A nanobody against a Streptomyces tail assembly chaperone

The starting design is a 119-residue nanobody with no reliably predicted position on its target, a tail assembly chaperone from Streptomyces (possibly just one domain of it). Every binding verdict here rests on assessing a predicted interface, so structures and outcomes alike are computed, not measured.

Target sequence: MATFSLDDIRSAADAKYGSTDIQIDDKTTVVLRNPLRLSKTERDELGSLQDKLDGDDALDQADVLADAIRLVAKDKKIAEKLIEQIDGDLALLAQVFSTYSKGTQAGEA

Starting design: EVQLVESGGGVVQPGGSLRLSCAASGFYLIIHRMSWVRQAPGKGPEWVSSINELSGETMYADSVKGRFTISRDNSKNTLYLQMNSLRPEDTALYYCAKDNRRKGSLIRSSQGTLVTVSS

Here is the predicted structure of the unmutated complex.
Amino acid sequence: MATFSLDDIRSAADAKYGSTDIQIDDKTTVVLRNPLRLSKTERDELGSLQDKLDGDDALDQADVLADAIRLVAKDKKIAEKLIEQIDGDLALLAQVFSTYSKGTQAGEA
Amino acid sequence: EVQLVESGGGVVQPGGSLRLSCAASGFYLIIHRMSWVRQAPGKGPEWVSSINELSGETMYADSVKGRFTISRDNSKNTLYLQMNSLRPEDTALYYCAKDNRRKGSLIRSSQGTLVTVSS
């Protein structure tokens, strides 16, 4: 029977469920974690943000998408730099999640 | 104004393949859960597949798992359903829908695209 360390298991998960990395300048990269790497509480919160996007009286969609970036980002302070550069541009926010969505599907092996 | 226009249906033999398209306008596909639904003659609507907003997680009815693949091209704002290993029971009008999971309702297109699988 083989014994695996937690570090071995963590490394395998990192390789299979990769992040989406967005380079915003020469020195700064925003890392958006694969949804399967989120905690249960974080996955529940992502579901709540998704529900907000469905409402007719909904908050500004740009604000909800920015909150989703904050939620899935590995480093919230670095994520704020991305959010500031986007400056509420809904098309750019949609493109961030278009890229994020493709990475999530590609992690299924 | 929200519009969904389906295409790609047709007549195919059992075991064949078709790719359905659903062009969306008036909203971004990525920020909404999108679903494919089908309705066979004389039957009620049947959910086929969904792709979640933001995360892109996919879900399938048991009857189509392993044969159908939902996807989207956000640059074209278009949803797809790749249907392989088609069976006569897949014969139906297929339509895409903006899925309002909190309200338990589907906002669907007006037309759909017909798929006929005949032996």

Numbering runs sequentially along each chain and follows no antibody scheme. Residues belong to the binder unless marked as the target's. Each variant is built from, and compared with, the best design so far, called the incumbent.

Variant 1 makes Thr58→Val beside the second binding loop, CDR2, and Arg101→Ser in CDR3, where neither old residue has dependable contacts. The modelled interface is plausibly as stable as before. Removing a hydroxyl and a positive charge leaves the placement uncertain, and the starting design stays.

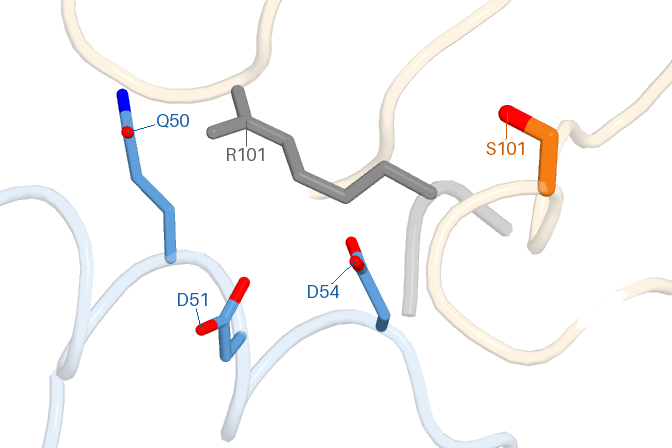
Arg101→Ser with target Gln50, Asp51 and Asp54, with the old side chain gray, the new one orange and target residues blue. Dashes in these pictures mark polar contacts in a single prediction; the text follows the consensus of the predictions, so the two can differ.

Variant 2 puts large aromatics at two positions of unknown contact, with Tyr28→Trp in CDR1 and Leu54→Trp in CDR2. As a result, predicted affinity decreases. The extra ring surface brings no settled docking.

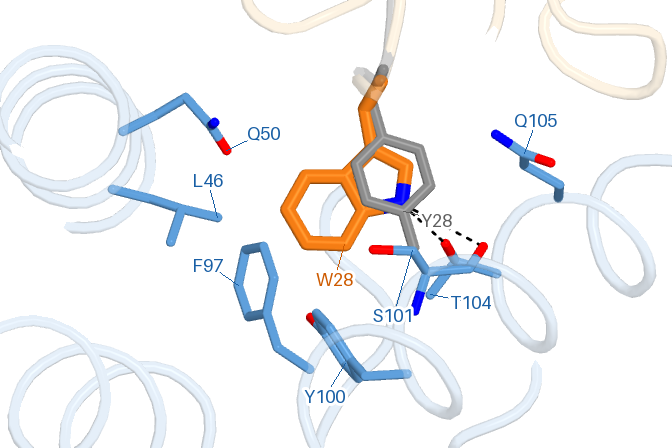
Tyr28→Trp with target Leu46, Phe97 and Tyr100, the old binder laid onto the new pose.

Variant 3 places small polar residues in the still unplaced CDR1, through Ile30→Asn and His32→Thr. It is predicted to bind less tightly than the incumbent. Lost hydrophobic surface could matter, but there are no trustworthy contacts to show it.

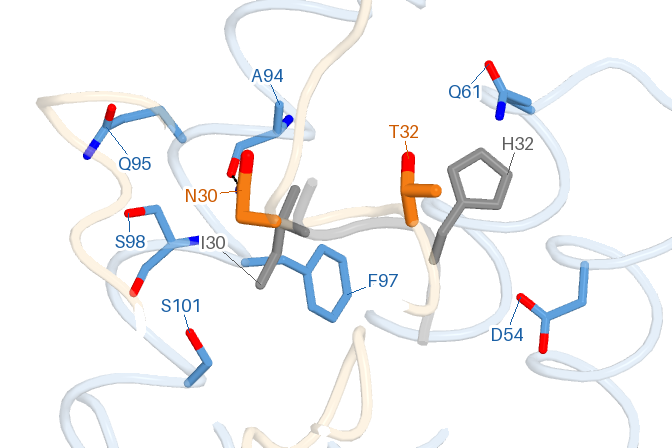
Ile30→Asn and His32→Thr with target Gln61, Ala94 and Phe97.

Variant 4 combines Leu54→Ile with Asp99→His and Arg102→Gln, replacing two charged CDR3 residues whose partners are undefined. With these introduced, computed affinity falls. The complex remains too uncertain to explain why.

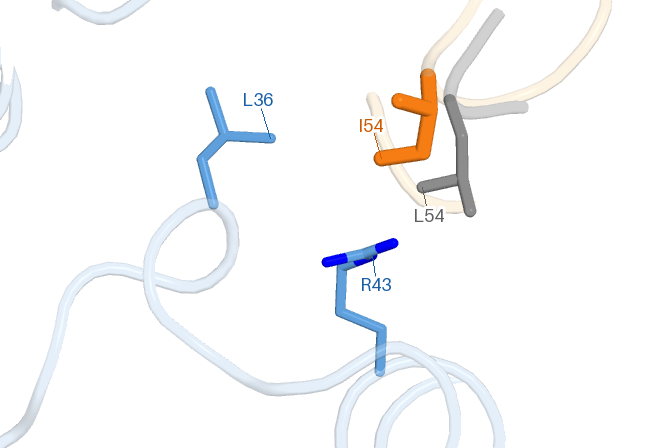
Leu54→Ile with target Leu36 and Arg43, the old binder laid onto the new pose.

Variant 5 tries His32→Phe and Leu54→Tyr, again at positions without established partners. If you make these mutations, predicted binding goes down. Added aromatic bulk once more fails to define an orientation.

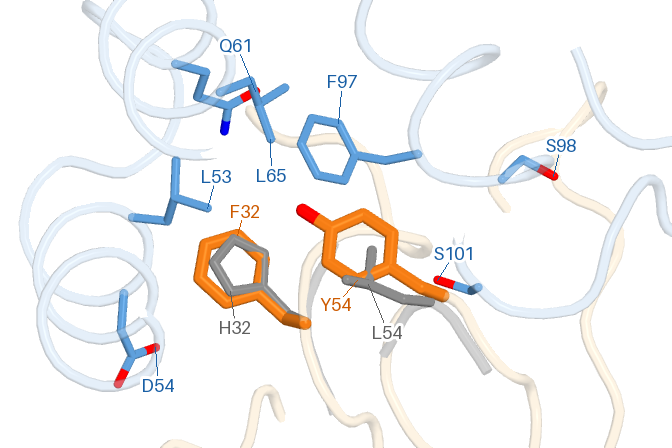
Leu54→Tyr and His32→Phe with target Leu53, Gln61 and Phe97, the old binder laid onto the new pose.

Variant 6 makes the flanks of CDR2, whose contacts are unresolved, more polar through Ile51→Asn and Thr58→Asp. Modelled binding is worse than the incumbent's. No clear interface emerges to supply a reason.

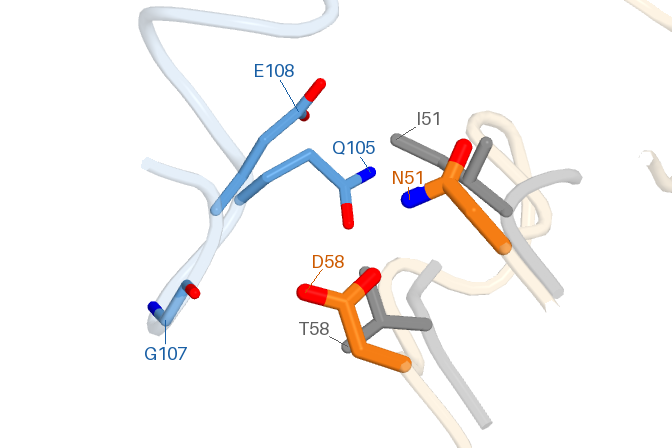
Ile51→Asn and Thr58→Asp with target Gln105, Gly107 and Glu108.

Variant 7 reshapes two hydrophobic residues of uncertain contact, with Ile31→Trp and Leu54→Ile. The computed interface is plausibly less stable. Its geometry stays doubtful, and the starting design remains the incumbent.

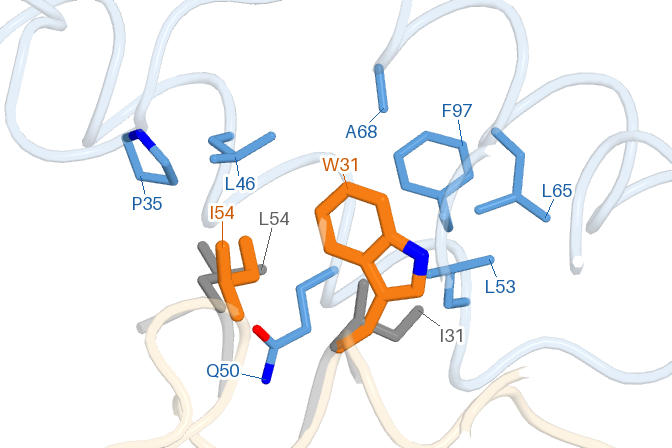
Leu54→Ile and Ile31→Trp with target Leu46, Leu65 and Phe97, the old binder laid onto the new pose.

Variant 8 makes Ile30→Val and Arg33→Tyr in CDR1, where neither old residue can be placed against the target. As a result, predicted affinity increases, and both mutations carry forward.

The binder now has a defined position on the target's helices. Val30 rests against target Ala94 and Phe97, a nonpolar patch suited to a compact hydrophobic side chain, while Tyr33 only grazes target Asp54. Trimming a carbon may improve the fit, and replacing a long, charged arginine may help the loop settle, but the two effects cannot be separated.

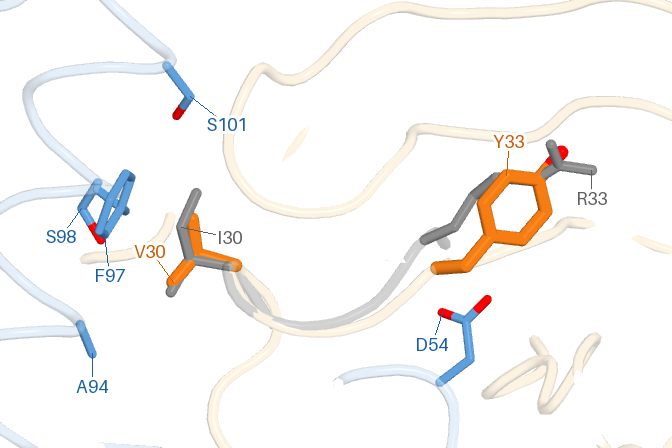
Ile30→Val and Arg33→Tyr with target Asp54, Ala94 and Phe97.

Variant 9 pairs Glu53→Gln in CDR2 with Ile107→Asp in CDR3. Glu53 lies against target Gln50 and hydrogen-bonds to it through the binder's backbone, with its negative charge close to target Asp54. Ile107 brushes target Asp56. This variant is predicted to bind more tightly than the incumbent, and replaces it.

Gln53 keeps those contacts with target Gln50 and adds hydrogen bonds to that residue's backbone and to target Asp54. A neutral amide of similar size probably turns repulsion into attraction. Asp107 has no lasting contact, though an indirect contribution is possible. The gain comes even though binder Asp99 now sits near the like charge of target Asp54.

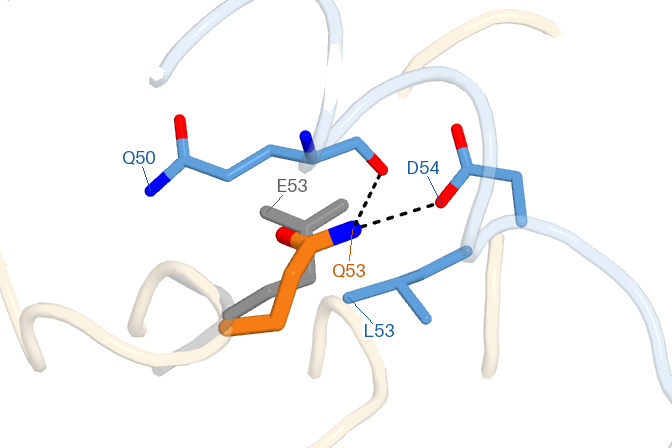
Glu53→Gln with target Gln50, Leu53 and Asp54.

Variant 10 makes Asn52→Ser in CDR2 and Ser105→Thr in CDR3. Asn52 just reaches target Gln50, and Ser105 has no regular partner. With the pair introduced, computed affinity falls sharply.

Ser52 still only skims target Gln50, Thr105 finds no partner, and binder Asp99 is no longer close to the charge of target Asp54. These contacts do not explain so large a loss.

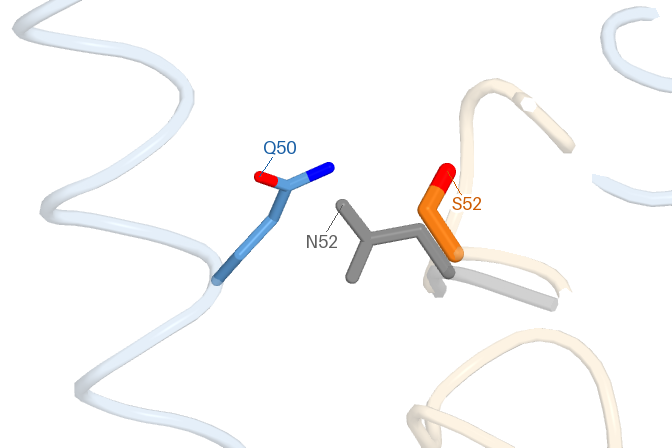
Asn52→Ser with target Gln50.

Variant 11 combines Asn52→Ser, Ser55→Thr and Thr58→Ile. Asn52 lightly touches target Gln50, Ser55 meets target Pro35 and hydrogen-bonds through its backbone to target Thr104, and Thr58 has no consistent contact. If you make all three mutations, predicted binding goes up, giving a new incumbent.

Ser52 now hydrogen-bonds to target Gln50, as does the backbone of binder Ile31. Thr55 and Leu54 settle against target Leu46, and Ile58 against target Ala106. Gln53 trades its bonds to target Asp54 and the target Gln50 backbone for one to target Ser101. The added nonpolar surface plausibly seats CDR2 better. Since Ser52 also appears in variant 10, the outcome seems to depend on the mutations accompanying it.

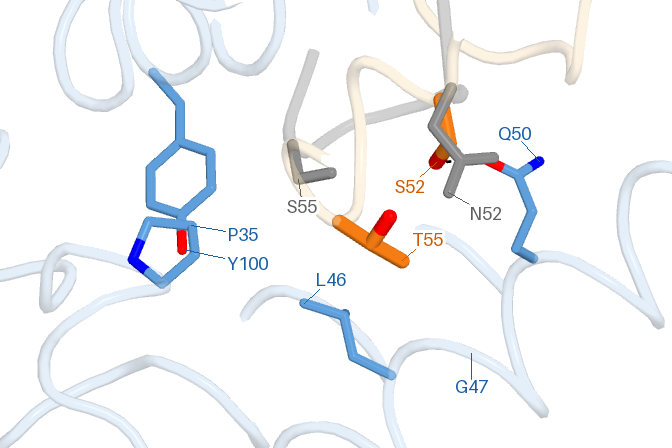
Ser55→Thr and Asn52→Ser with target Pro35, Leu46 and Gln50.

Variant 12 makes Tyr28→Ser, Val30→Glu and Gln53→Gly. Tyr28 covers target Leu90, Ala91 and Ala94, Val30 meets target Ala94, Phe97 and Ser98, and Gln53 bonds to target Ser101. Modelled binding is worse than the incumbent's.

The binder shifts. Ser28 loses steady contact, Glu30 retains only target Ala94, and Gly53 makes a backbone hydrogen bond to target Gln50. Binder His32 also loses its bond to target Gln61. Stripping an aromatic ring from a nonpolar helix face and putting a charge beside it is a likely cost.

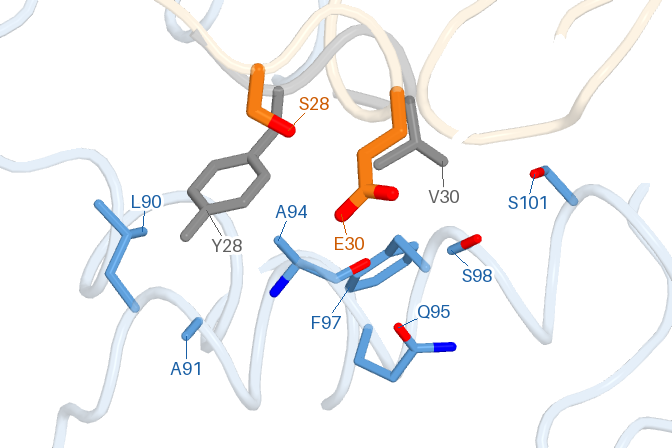
Val30→Glu and Tyr28→Ser with target Leu90, Ala91, Ala94 and Phe97.

Variant 13 tries Val30→His and Leu54→Tyr. Both old residues touch target Phe97, and Leu54 also lies against target Leu46 and Gln50. The modelled interface is plausibly far less stable.

The binder can no longer be placed with confidence. Two larger, more polar side chains may be unable to share the space around target Phe97.

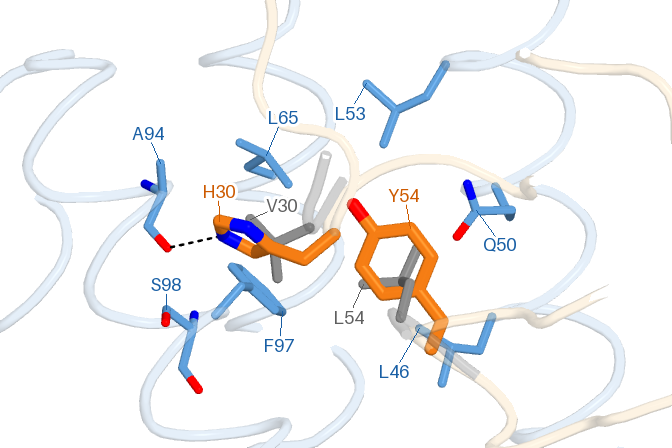
Leu54→Tyr and Val30→His with target Leu46, Gln50, Ala94 and Phe97.

Variant 14 pairs Leu54→Tyr with Val30→Gly, changing the same two neighbors of target Phe97. As a result, predicted affinity decreases greatly.

Docking is again uncertain, so removing the side chain at position 30 does not rescue the tyrosine. Tyr54 is the shared suspect, although both variants also give up the valine's packing.

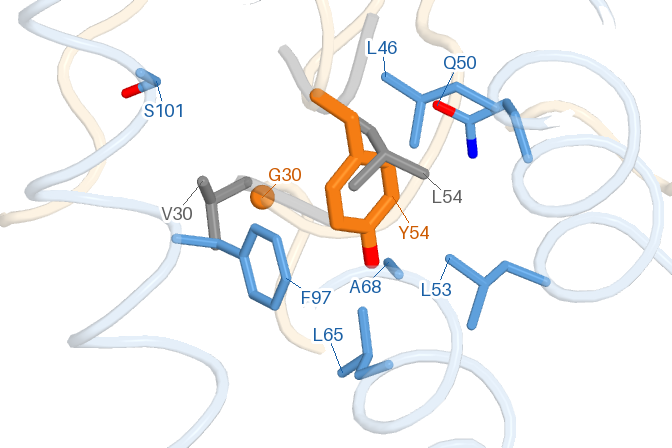
Leu54→Tyr and Val30→Gly with target Leu46, Gln50 and Phe97, the variant laid onto the earlier design's pose.

Variant 15 makes Tyr33→Val and Thr55→Val. In the incumbent, the Tyr33 backbone hydrogen-bonds to target Asp54, and Thr55 leans on target Leu46. This variant is predicted to bind much less tightly.

The binder moves, leaving Val33 without a stable contact, while Val55 meets target Pro35 and Thr104 as Ser55 once did. Gln53 regains bonds to target Gln50, but Ile31 and Ser52 lose theirs, and His32 lets go of target Gln61. Tyr33, Thr55 or both may help align the loops with these polar partners.

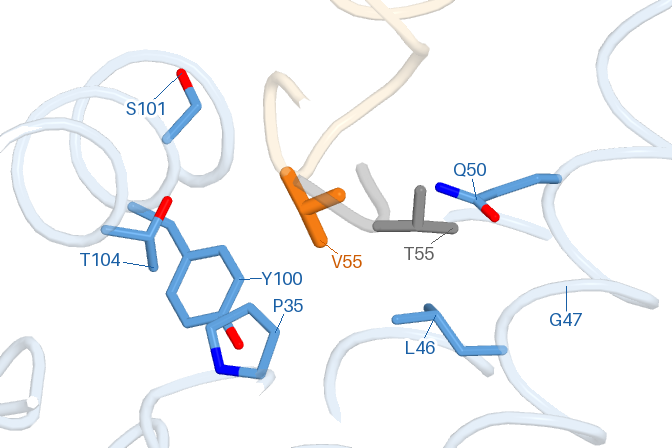
Thr55→Val with target Pro35, Leu46 and Thr104.

Variant 16 combines Val30→Leu, at the patch around target Phe97, with Tyr33→Ser, at the backbone link to target Asp54. With these introduced, computed affinity falls steeply.

Ser33 keeps that link and adds a side-chain hydrogen bond to target Asp54. Leu30 touches target Ala94 and Ser98 but misses target Phe97, and binder Phe27 takes over the contacts of Tyr28. The longer leucine may push CDR1 out of register, or the loop may need the Tyr33 ring. An extra hydrogen bond does not guarantee a better interface.

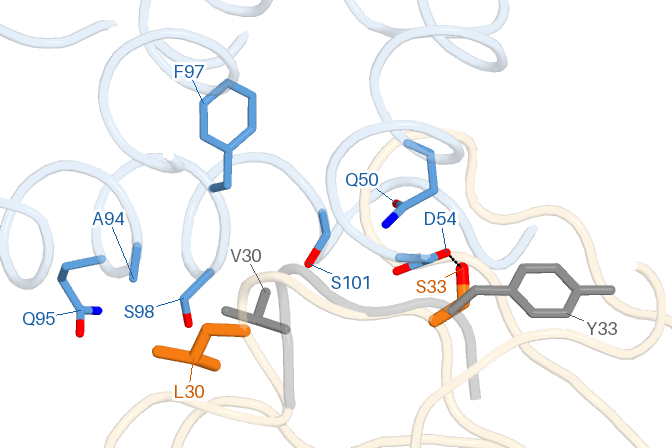
Val30→Leu and Tyr33→Ser with target Asp54, Ala94, Phe97 and Ser98.

Variant 17 makes Ile31→Leu and Ile51→Val. Ile31 contacts target Leu65 and bonds through its backbone to target Gln50, while Ile51 grazes target Ala106 and Gly107. If you make these mutations, predicted binding goes far down.

Leu31 keeps the old contacts and adds target Ala94 and Phe97, and Val51 brushes target Gln105. In the binder's framework, however, Ser71 loses target Gly107, and Arg72 loses its bond to target Ser101 and its packing against target Glu108. The local gain seems to be outweighed by a looser hold on the target's C-terminal tail.

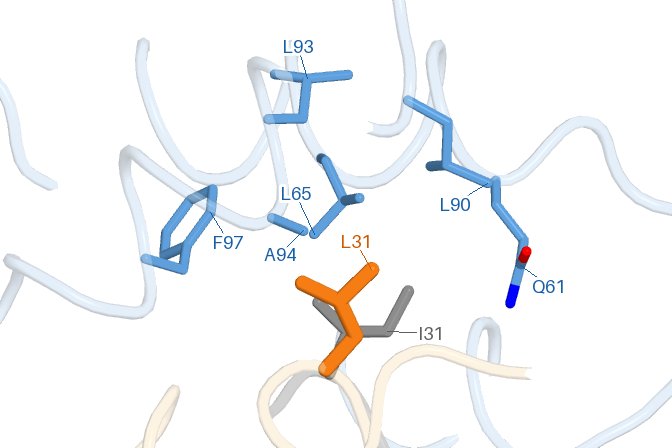
Ile31→Leu with target Leu65, Ala94 and Phe97.

Variant 18 joins Ile31→Leu, beside target Leu65, to Asp99→Ile and Arg101→Tyr. Asp99 lies against target Asp54 despite their like charges. Arg101 forms a salt bridge with target Asp51 and a hydrogen bond to the backbone of target Gly47. Modelled binding is much worse than the incumbent's.

Leu31 again gains target Ala94 and Phe97, but neither Ile99 nor Tyr101 keeps in contact. Val30 loses target Phe97, and Ile58 and Ser71 lose contacts with the tail. Although binder Lys103 now pairs with target Asp51, this probably cannot offset the missing arginine and the disturbed packing.

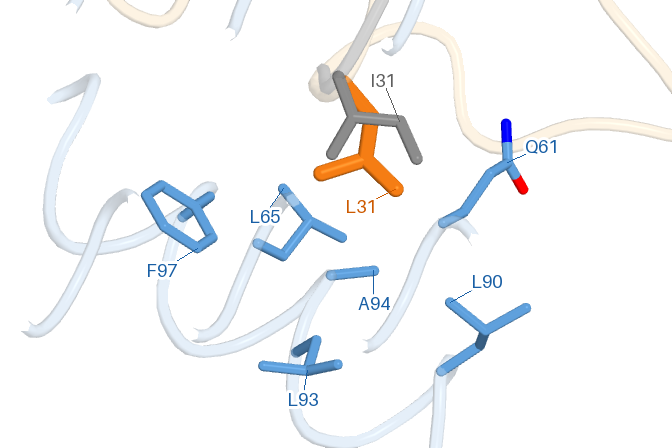
Ile31→Leu with target Gln61, Leu65, Ala94 and Phe97.

Variant 19 makes His32→Thr, Tyr33→Thr and Ser52→Gly. The old residues hydrogen-bond to target Gln61, Asp54 and Gln50 respectively, Tyr33 through its backbone. The predicted interface is plausibly much less stable.

Thr32 and Gly52 have no persistent partners, and Thr33 scarcely reaches target Asp54. The binder shifts, losing the Ile31 bond to target Gln50 and the Leu54 contact with target Leu46. The lost polar links probably help position the neighboring hydrophobic residues.

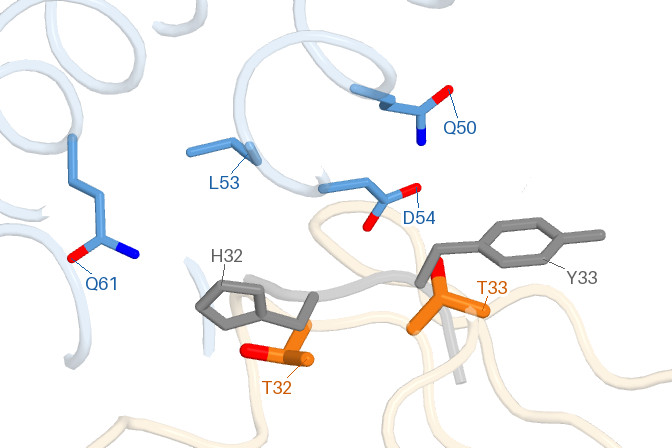
His32→Thr and Tyr33→Thr with target Gln50, Asp54 and Gln61.

The best design overall is variant 11, carrying Ile30→Val, Arg33→Tyr, Asn52→Ser, Glu53→Gln, Ser55→Thr, Thr58→Ile and Ile107→Asp. It has a confidently modelled interface and is predicted to bind far better than the starting design.

Final design: EVQLVESGGGVVQPGGSLRLSCAASGFYLVIHYMSWVRQAPGKGPEWVSSISQLTGEIMYADSVKGRFTISRDNSKNTLYLQMNSLRPEDTALYYCAKDNRRKGSLDRSSQGTLVTVSS

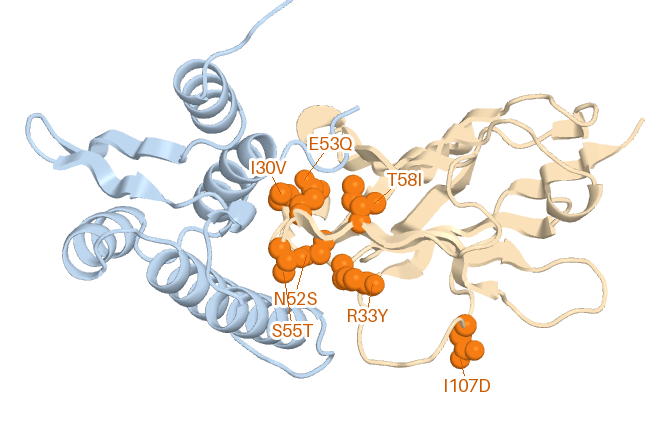
The whole final complex, with the target pale blue, the binder pale orange and side chains that differ from the start as orange spheres.

What the predictions favor against this target begins with a closely fitted hydrophobic center. Aromatic Tyr28 covers target Leu90, Ala91 and Ala94, compact Val30 shares target Phe97 with Leu54, Ile31 meets target Leu65, and Leu54 and Thr55 cover target Leu46. Every variant replacing Ile31 or Leu54 fares worse, though always with other mutations present, so single-position preferences remain inferences.

Around that center, the models favor hydrogen-bonding side chains: His32 for target Gln61, small Ser52 for target Gln50 and neutral Gln53 for target Ser101, with Tyr33 offering its backbone to target Asp54. They also favor a basic CDR3, where Arg101 and Arg102 pair with target Asp51 and Lys103 with target Asp56. The framework takes part too, with Ile58, Ser71, Arg72 and Tyr80 holding the target's tail and Asn74 bonding to target Ser98.

The predictions argue against acidic residues at binder positions 30 and 53, extra bulk at 30 and 54, and shrinking the rings at 28, 32 and 33. They also caution against gaining a local contact at the expense of those on the tail, since even conservative substitutions can rearrange distant parts of this interface.